# Recognizing an extended strand on a DUF4242 protein

An exposed β-strand poses a problem of specificity: its backbone offers much the same hydrogen bonds to any partner, so side chains must supply the discrimination. The target here, a DUF4242 domain-containing protein from Bacillales, presented strands bordered by helices and loops, with hydrocarbon surfaces lying close to charged groups. All structures and binding effects were computed rather than measured, and they may be mistaken.

Target sequence: LTHGYFIVEANDEAEAKQFLTEADISIQLVKEVRLVGKDLDEVKNGDAHVDYLVTWNIPEGITMDQYLARKKKNSVHYEEVPEVEFKRTDVCEDMSKCICLYNAPDEEAVRRARKAVDTPIDGIEKL

Starting binder, a 65-residue minibinder: MKKKIIFIEGEVDPNSPAFKKFIKKLIKEIESKEDTDAPLPEILLKGKNGPTLLVGPKKKIELKN

In silico complex, binder last:
Amino acid sequence: LTHGYFIVEANDEAEAKQFLTEADISIQLVKEVRLVGKDLDEVKNGDAHVDYLVTWNIPEGITMDQYLARKKKNSVHYEEVPEVEFKRTDVCEDMSKCICLYNAPDEEAVRRARKAVDTPIDGIEKL
Amino acid sequence: MKKKIIFIEGEVDPNSPAFKKFIKKLIKEIESKEDTDAPLPEILLKGKNGPTLLVGPKKKIELKN
């Protein structure tokens, strides 16, 4: 078995789960997300290669507006770690978690990038 | 449009007949359509299970095996 992450366009969570029914997936989490930093057409037409998936469980009390403002303010600091390419973020609409995707030569580079943009890591996966 | 983006996390056997059949069905649907209106997943698997699948008329699922 391997851990999988599935991002699906659907009318609701039930439809998304139904779409994946035939794939024989042991579902552990289902969340509506918002794409941050790119629109969906950019993602669909862009380079599909992703090295790392990073998760952060967002502390209670942070609103979506506060999250987006902080991200915009801090994103300039990705320039401090030029070997890391920030691809995108999917943030849960309920503000429970965010998922960030990166290309990077190794895990340590990703950790340096997260420190530069002042964003914690709760999980980091090599894809 | 009014579609939402849904993130699903789970365990899968990428070598299972069910998963392989699902992926082949997705590829066939992509090849048979003029547009990308159908909801097509982005699939990210941990480890050496292949690249991210981004879905559109110009993108294809590639399975490593």
């Amino acid at each position: 078995l391997t851990h999988g992450y599935f991002i699906v366009e659907a009318n609701d969570e039930a439809e998304a789960k139904q779409f994946l029914t035939e794939a024989d997936i042991s579902i552990q989490l289902v969340k509506e997300v918002r794409l941050v930093g790119k629109d969906l057409d950019e993602v669909k037409n862009g380079d599909a290669h992703v090295d790392y998936l990073v998760t952060w469980n967002i502390p209670e009390g942070i609103t979506m507006d506060q999250y987006l403002a902080r991200k915009k303010k801090n994103s300039v600091h990705y320039e401090e770690v030029p070997e890391v390419e920030f691809k995108r973020t999917d943030v849960c609409e309920d503000m429970s978690k965010c998922i960030c995707l990166y290309n990077a030569p190794d895990e340590e580079a990703v950790r340096r990038a997260r420190k530069a943009v002042d964003t914690p890591i709760d999980g980091i996966e090599k894809l | 449009m009014k579609k939402k983006i849904i993130f699903i996390e789970g365990e899968v056997d990428p070598n299972s007949p069910a998963f392989k059949k699902f992926i082949k069905k997705l590829i066939k649907e992509i090849e048979s359509k003029e547009d990308t209106d159908a909801p097509l997943p982005e699939i990210l698997l941990k480890g050496k299970n292949g690249p991210t699948l981004l879905v559109g008329p110009k993108k294809k699922i590639e399975l490593k095996n």

The binder's first strand paired with target strands on both sides, and its second ran along target Tyr5 and Ile7. Each round edited the incumbent, the best design so far. Edits always refer to the binder.

## Round 1

The edits were p.Lys3Arg, p.Leu44Phe, p.Pro57Tyr and p.Ile61Tyr. Loop residue Lys3 had touched target Ala10 and Glu15, and second-strand Leu44 target Tyr5, Leu101 and Leu127; the others had no lasting contact.

With these edits, binding was predicted to be better, and the variant became the incumbent. Phe44 additionally reached target Ile7 and Val50, Arg3 hydrogen-bonded to the target Glu9 backbone, and Tyr57 met target Lys44. Fuller packing probably helped, though no edit was isolated.

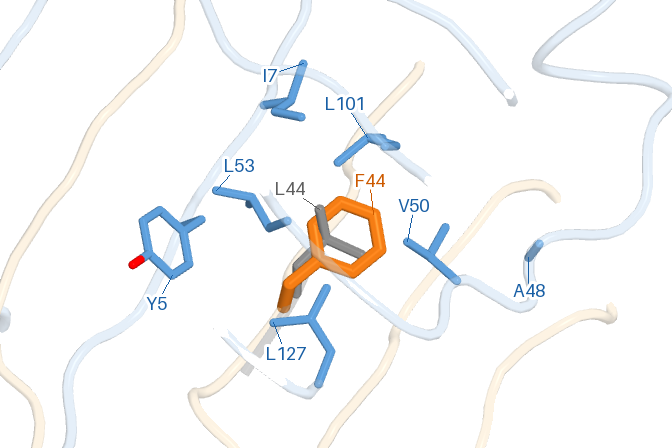
Position 44 in p.Leu44Phe (old side chain gray, new orange), with target Tyr5, Ile7, Val50, Leu101 and Leu127 in blue. These views use one predicted model apiece and draw its polar contacts as dashes; the text follows the consensus of the predictions, so the two can differ.

## Round 2

Next came p.Ile6Trp, p.Phe22Tyr, p.Pro41Ile and p.Gly47Trp. First-strand Ile6 had rested against target Asp12, Glu13, Ala16 and Glu32, and helical Phe22 against the target helix around Leu20. Pro41 and Gly47 had only grazed the target.

In this variant, predicted recognition was intact, and the incumbent stayed. Trp6 added target Ala10 and Lys31, Ile41 met target Phe19, and Trp47 target Thr2. Tyr22 hydrogen-bonded to the target Phe19 backbone but left Leu20, and binder Phe7 lost packing, so gains and losses perhaps cancelled.

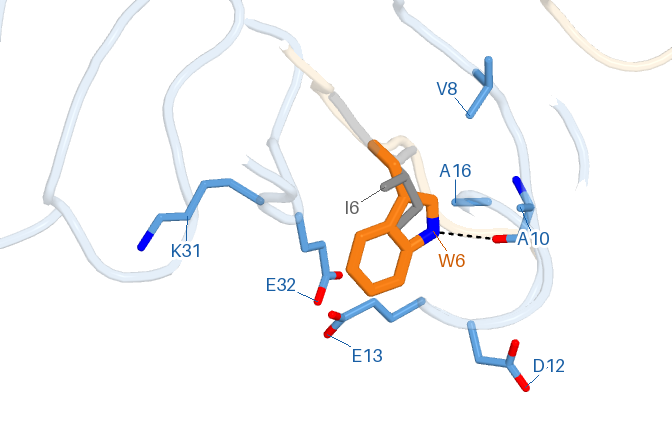
The p.Ile6Trp edit beside target Ala10, Glu13, Ala16 and Glu32.

## Round 3

The first strand received p.Ile5Leu, p.Ile8Phe and p.Gly10Ala. Ile5 had packed against target Val33 and Leu35, and Ile8 against target Ala16, Leu20, Ile27 and Val30. Gly10 had only paired backbones with target Gly4.

The computation gave tighter binding, and all three edits were kept. Leu5 shifted toward target Ile7, Glu9 and Leu40; Phe8 added target Phe6, Val8 and Lys17; Ala10 touched target Ile25. Together they probably filled hydrophobic space while preserving strand pairing.

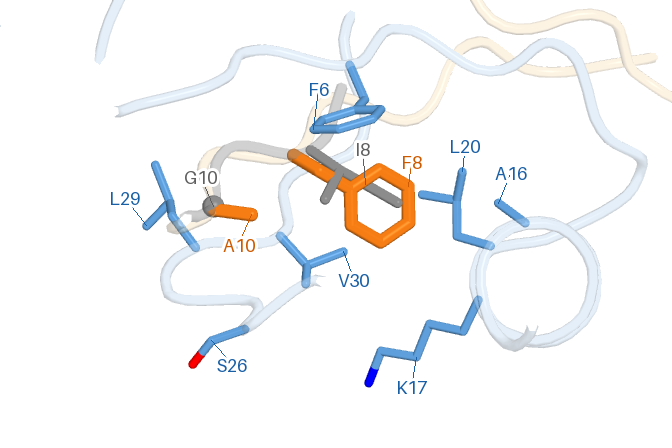
The p.Ile8Phe and p.Gly10Ala edits near target Phe6, Ala16, Leu20 and Val30.

## Round 4

Two reversions, p.Leu5Ile and p.Ala10Gly, accompanied p.Gly47Leu. Leu5 and Ala10 had made the contacts just described, and loop residue Gly47 a backbone hydrogen bond with target Lys126.

With these edits, binding was likely to be poorer, and they were dropped. Ile5 left target Ile7 and Glu9 for Val33 and Leu35, Gly10 lost target Ile25, and Leu47 lost the hydrogen bond. Any of these could have contributed.

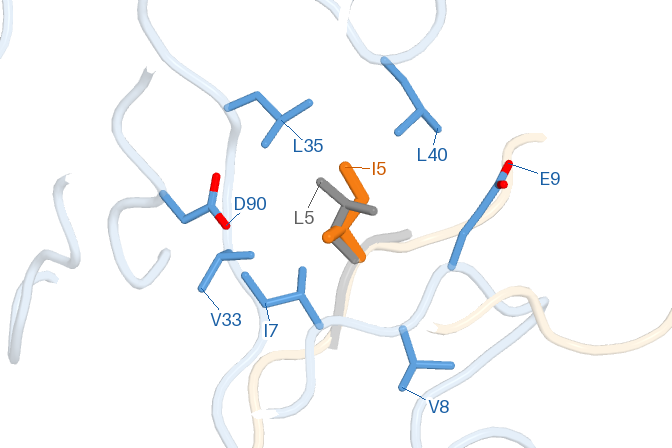
The p.Leu5Ile edit among target Ile7, Val33, Leu35 and Leu40.

## Round 5

This round combined p.Glu29Arg, in the helix, with p.Leu40Phe, in the second strand. Glu29 had no lasting contact, and Leu40 had brushed target Ile7.

Predicted recognition was better in this variant, which became the incumbent. Phe40 paired its backbone with target Glu9, while Arg29 only skimmed target Phe19. Longer strand pairing was a more plausible reason than direct packing by the ring.

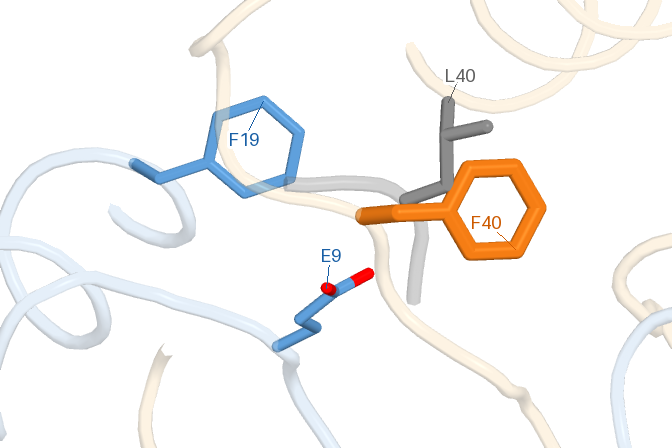
The p.Leu40Phe edit with target Glu9 and Phe19.

## Round 6

The edits were p.Met1Gln, p.Phe22Met and p.Lys46Arg. Met1 had been free, and Phe22 had covered target Phe19, Leu20, Glu22 and Ala23. Loop residue Lys46 had bonded through its backbone to target Thr2 and His3 and formed a salt bridge with target Glu125.

Computed binding was essentially unaltered, so the incumbent remained. Gln1 stayed free, Met22 traded target Leu20 and Glu22 for Ile25, and Arg46 moved to target Lys126 and Leu127. The new contacts apparently compensated for the old.

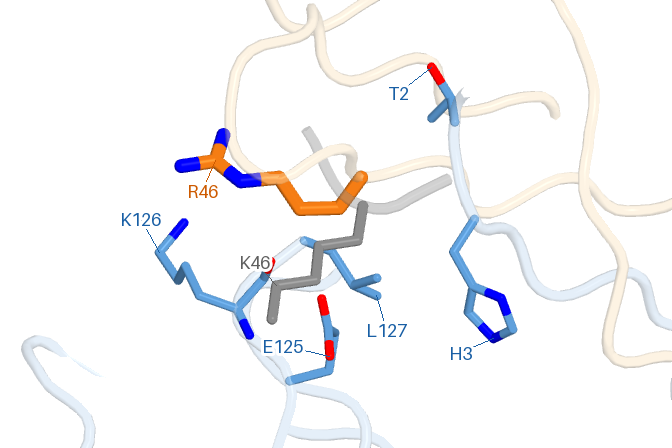
The p.Lys46Arg edit near target His3, Glu125, Lys126 and Leu127.

## Round 7

Here p.Ser32Asn and p.Glu62Ile, at positions without lasting contacts, joined p.Leu54Gln. Third-strand Leu54 had grazed target His49 and Val50.

With these edits, binding was expected to be better, and the variant became the incumbent. Gln54 hydrogen-bonded to the target Val50 backbone, and binder Gly47 regained its bond to target Lys126; Asn32 and Ile62 stayed free. An amide may have suited exposed loop backbone better than a hydrocarbon did.

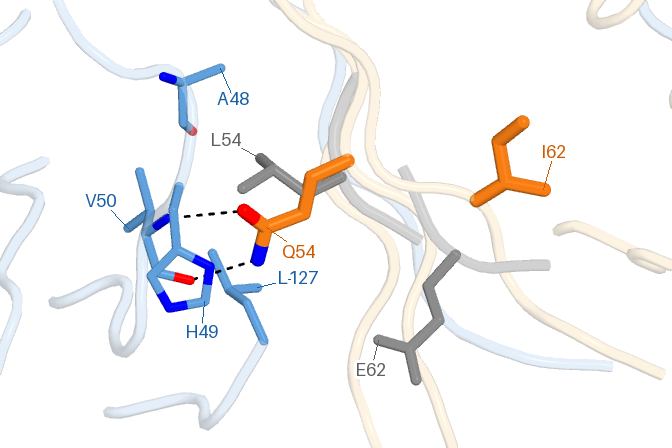
The p.Leu54Gln and p.Glu62Ile edits, with target Ala48, His49 and Val50.

## Round 8

The set comprised p.Met1Ser, p.Leu5Tyr and p.Tyr57Val. Met1 had been free, and Leu5 had touched target Ile7, Glu9, Leu35 and Leu40. Loop residue Tyr57 had hydrogen-bonded to target Glu9 and packed against target Leu40, Val43 and Lys44.

Predicted recognition was poorer, and the incumbent stood. Tyr5 lost target Leu35 and Leu40, while neither Ser1 nor Val57 held a contact. Valine probably lacked the reach, and certainly the hydroxyl, to replace Tyr57.

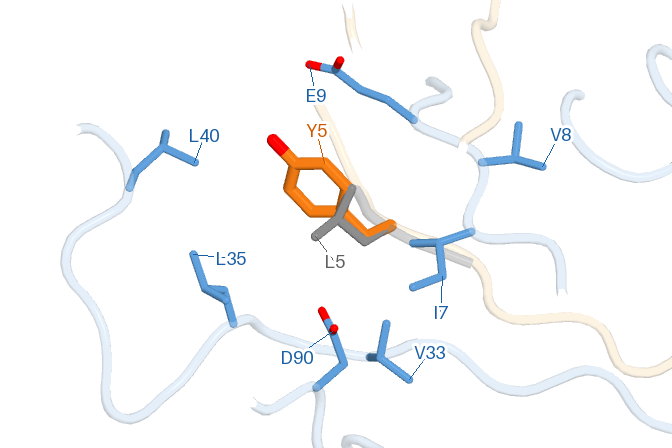
The p.Leu5Tyr edit among target Ile7, Glu9, Leu35 and Leu40.

## Round 9

The edits p.Met1Gln and p.Lys46Arg returned with p.Asn49Asp. Of these loop residues, only Lys46 had engaged the target, at Thr2, His3 and Glu125.

The computation showed unaltered binding, and nothing was carried forward. This time Arg46 reproduced the lysine's contacts, suggesting that either cation could serve. Gln1 and Asp49 stayed free.

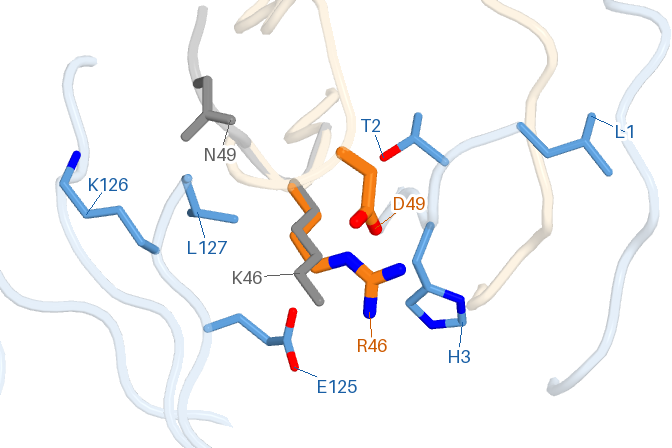
The p.Lys46Arg and p.Asn49Asp edits, with target Thr2, His3 and Glu125.

## Round 10

Here p.Leu5Tyr was combined with p.Lys25Arg and p.Lys58Thr. Leu5 had occupied its largely aliphatic patch, helical Lys25 had formed a salt bridge with target Glu22, and loop residue Lys58 had leaned on target Lys44 and Asn45.

With these edits, binding was likely to be poorer, so they were discarded. Tyr5 hydrogen-bonded to target Glu9 but lost Ile7 and Leu35. Arg25 made no salt bridge, and Thr58 only brushed the target. The new hydrogen bond apparently could not offset these losses.

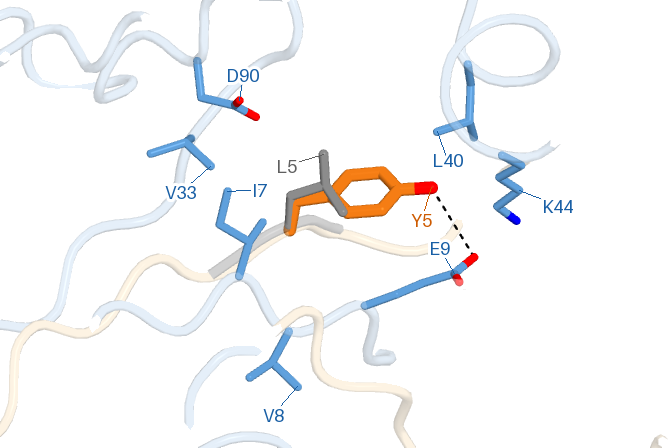
The p.Leu5Tyr edit near target Ile7, Glu9, Val33 and Leu40.

## Round 11

The edits were p.Phe22Met, p.Lys58Asn and p.Lys60Val. Phe22 had covered the target helix around Leu20, Lys58 had touched target Lys44 and Asn45, and Lys60 had been free.

Predicted recognition was intact, leaving the incumbent in place. Met22 again reached target Ile25, Asn58 hydrogen-bonded to the target Lys44 backbone, and Val60 stayed free. Flexible, nonpolar methionine seemed an adequate substitute for the ring.

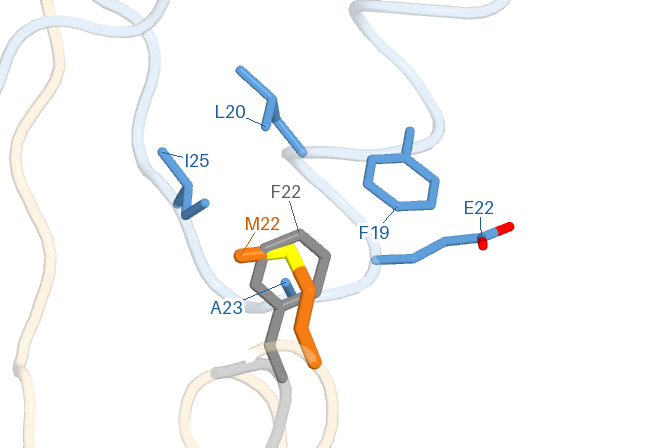
The p.Phe22Met edit against target Phe19, Leu20, Ala23 and Ile25.

## Round 12

This round applied only p.Met1Gln and p.Lys46Arg, at the free terminus and the salt bridge to target Glu125, respectively.

Computed binding was again unaltered, and the incumbent remained. Gln1 was free and Arg46 kept the lysine's contacts, consistent with a conservative exchange.

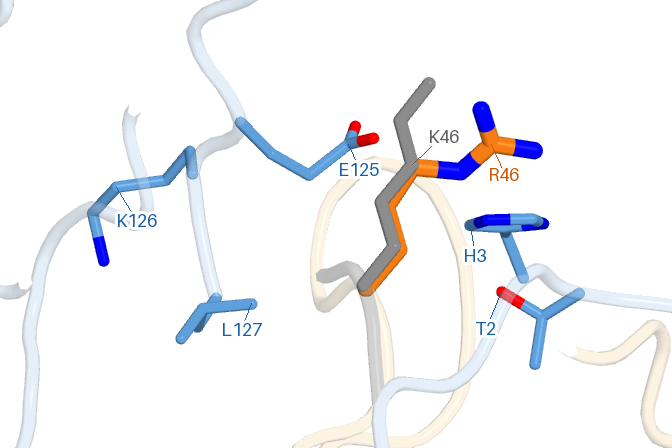
The p.Lys46Arg edit beside target Thr2, His3 and Glu125.

## Round 13

The strands received p.Ile6Met, p.Glu42Tyr, p.Ile43Pro and p.Leu45Tyr. Ile6 had touched target Asp12, Glu13, Ala16 and Glu32. Glu42 had formed a salt bridge with target Arg88, while Ile43 and Leu45 had touched target Phe6 and Thr2, respectively.

With these edits, binding was predicted to be much poorer, and none was kept. Met6 exchanged target Asp12 for Val30, Tyr45 added target Gly4, and Tyr42 hydrogen-bonded to target Glu9 but forfeited the salt bridge. Pro43 still touched target Phe6, yet proline lacks a backbone NH and may have strained the strand.

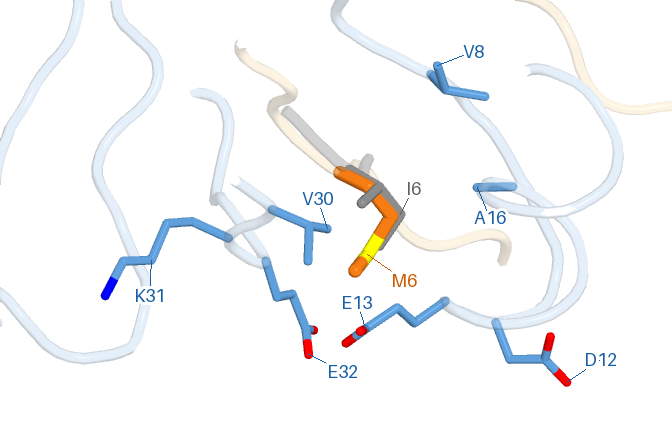
The p.Ile6Met edit near target Glu13, Ala16, Val30 and Glu32.

## Round 14

The pair was p.Phe19Tyr and p.Pro39Lys. Helical Phe19 had packed against target Ala23 and Ile25. Pro39, just before the second strand, had touched target Ala10, Glu15 and Phe19.

Predicted recognition was far poorer, and the incumbent stood. Tyr19 traded target Ile25 for Phe6, and Lys39 retained only target Phe19. Binder Phe40 and Tyr57 both lost their hydrogen bonds with target Glu9, perhaps because the rigid proline had positioned the strand.

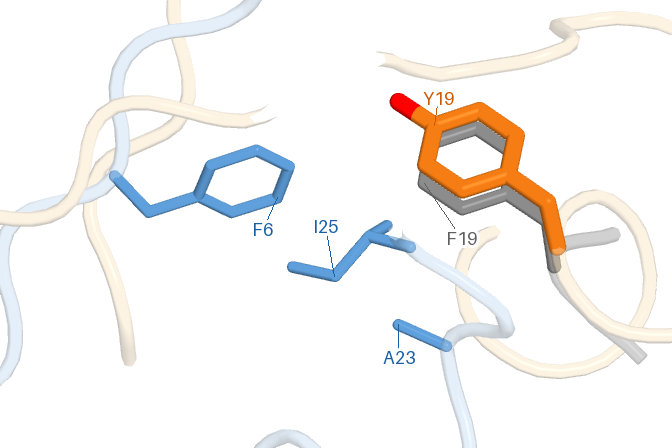
The p.Phe19Tyr edit with target Phe6, Ala23 and Ile25.

## Round 15

The edits were p.Leu5Ile, p.Phe44Leu and p.Lys58Arg. Leu5 had touched target Ile7, Glu9, Leu35 and Leu40; Phe44 target Val50, Leu101 and Leu127; and Lys58 target Lys44 and Asn45.

The computation gave weaker binding, and the edits were dropped. Ile5 packed only against target Val33, Arg58 disengaged, and Leu44 kept the ring's partners. As in round 4, β-branched isoleucine missed target Ile7 and Glu9, a possible cause.

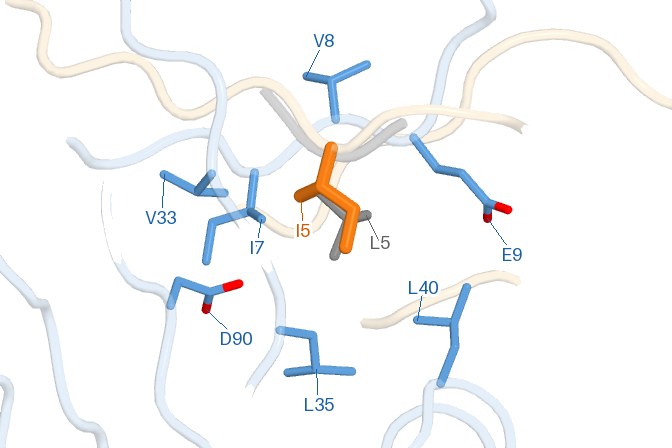
The p.Leu5Ile edit near target Ile7, Glu9, Val33 and Leu35.

## Round 16

Three loop positions received p.Asp13Gly, p.Pro39Ala and p.Tyr57Arg. Asp13 had grazed target Leu1, Pro39 had touched target Ala10, Glu15 and Phe19, and Tyr57 had linked target Glu9 with the helix around Val43.

With these edits, binding was likely to be far poorer, and the incumbent remained. Gly13 still grazed the target, Ala39 lost the proline's packing, and Arg57 kept only target Lys44. Binder Phe40 again lost its pairing with target Glu9, supporting a structural role for Pro39 without isolating it.

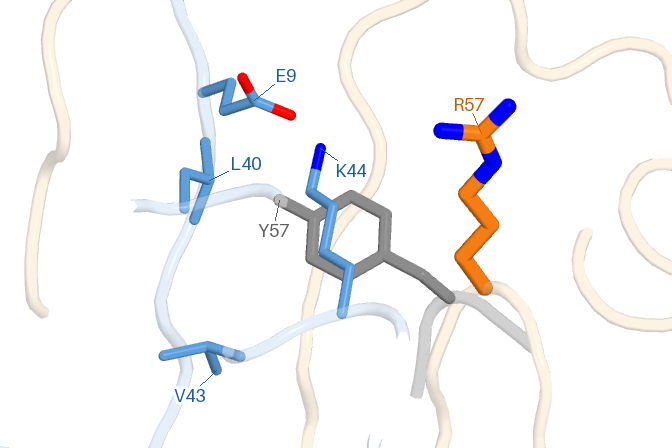
The p.Tyr57Arg edit with target Glu9, Leu40, Val43 and Lys44.

## The resulting design

The best design was that of round 7, which combined the edits of rounds 1, 3, 5 and 7. Its predicted binding was far better than the starting binder's, and its interface was modelled with confidence.

Final sequence: MKRKLIFFEAEVDPNSPAFKKFIKKLIKRIENKEDTDAPFPEIFLKGKNGPTLQVGYKKKYILKN

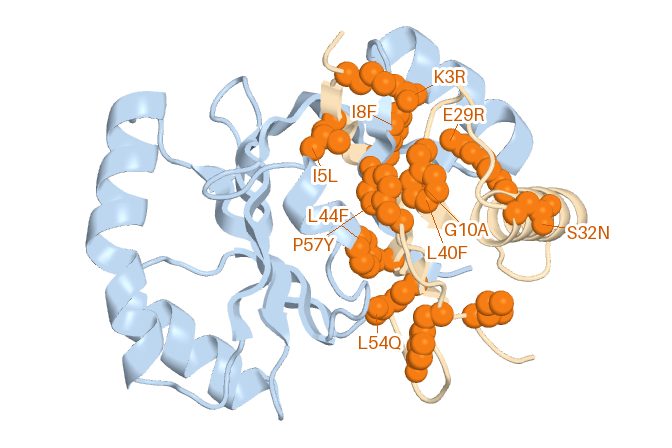
The final complex, with the target pale blue, the binder pale orange and side chains that differ from the start as orange spheres.

## What the target favored

The predictions favored backbone pairing along binder positions 4–12 and 40–46, supported by fitted nonpolar side chains: leucine at 5, phenylalanine at 8 and 44, and alanine at 10. Pro39 and Phe40 accompanied pairing with target Glu9. The favored polar contacts joined binder Glu42 to target Arg88, Gln54 to the target Val50 backbone, and Tyr57 to target Glu9. Position 46 accepted lysine or arginine, and position 22 tolerated methionine or tyrosine.

The predictions disfavored variants with isoleucine or tyrosine at 5 or without Tyr57, and most strongly those that replaced Pro39 or combined proline at 43 with loss of Glu42. Because edits always came in groups, these preferences for individual residues remained inferences.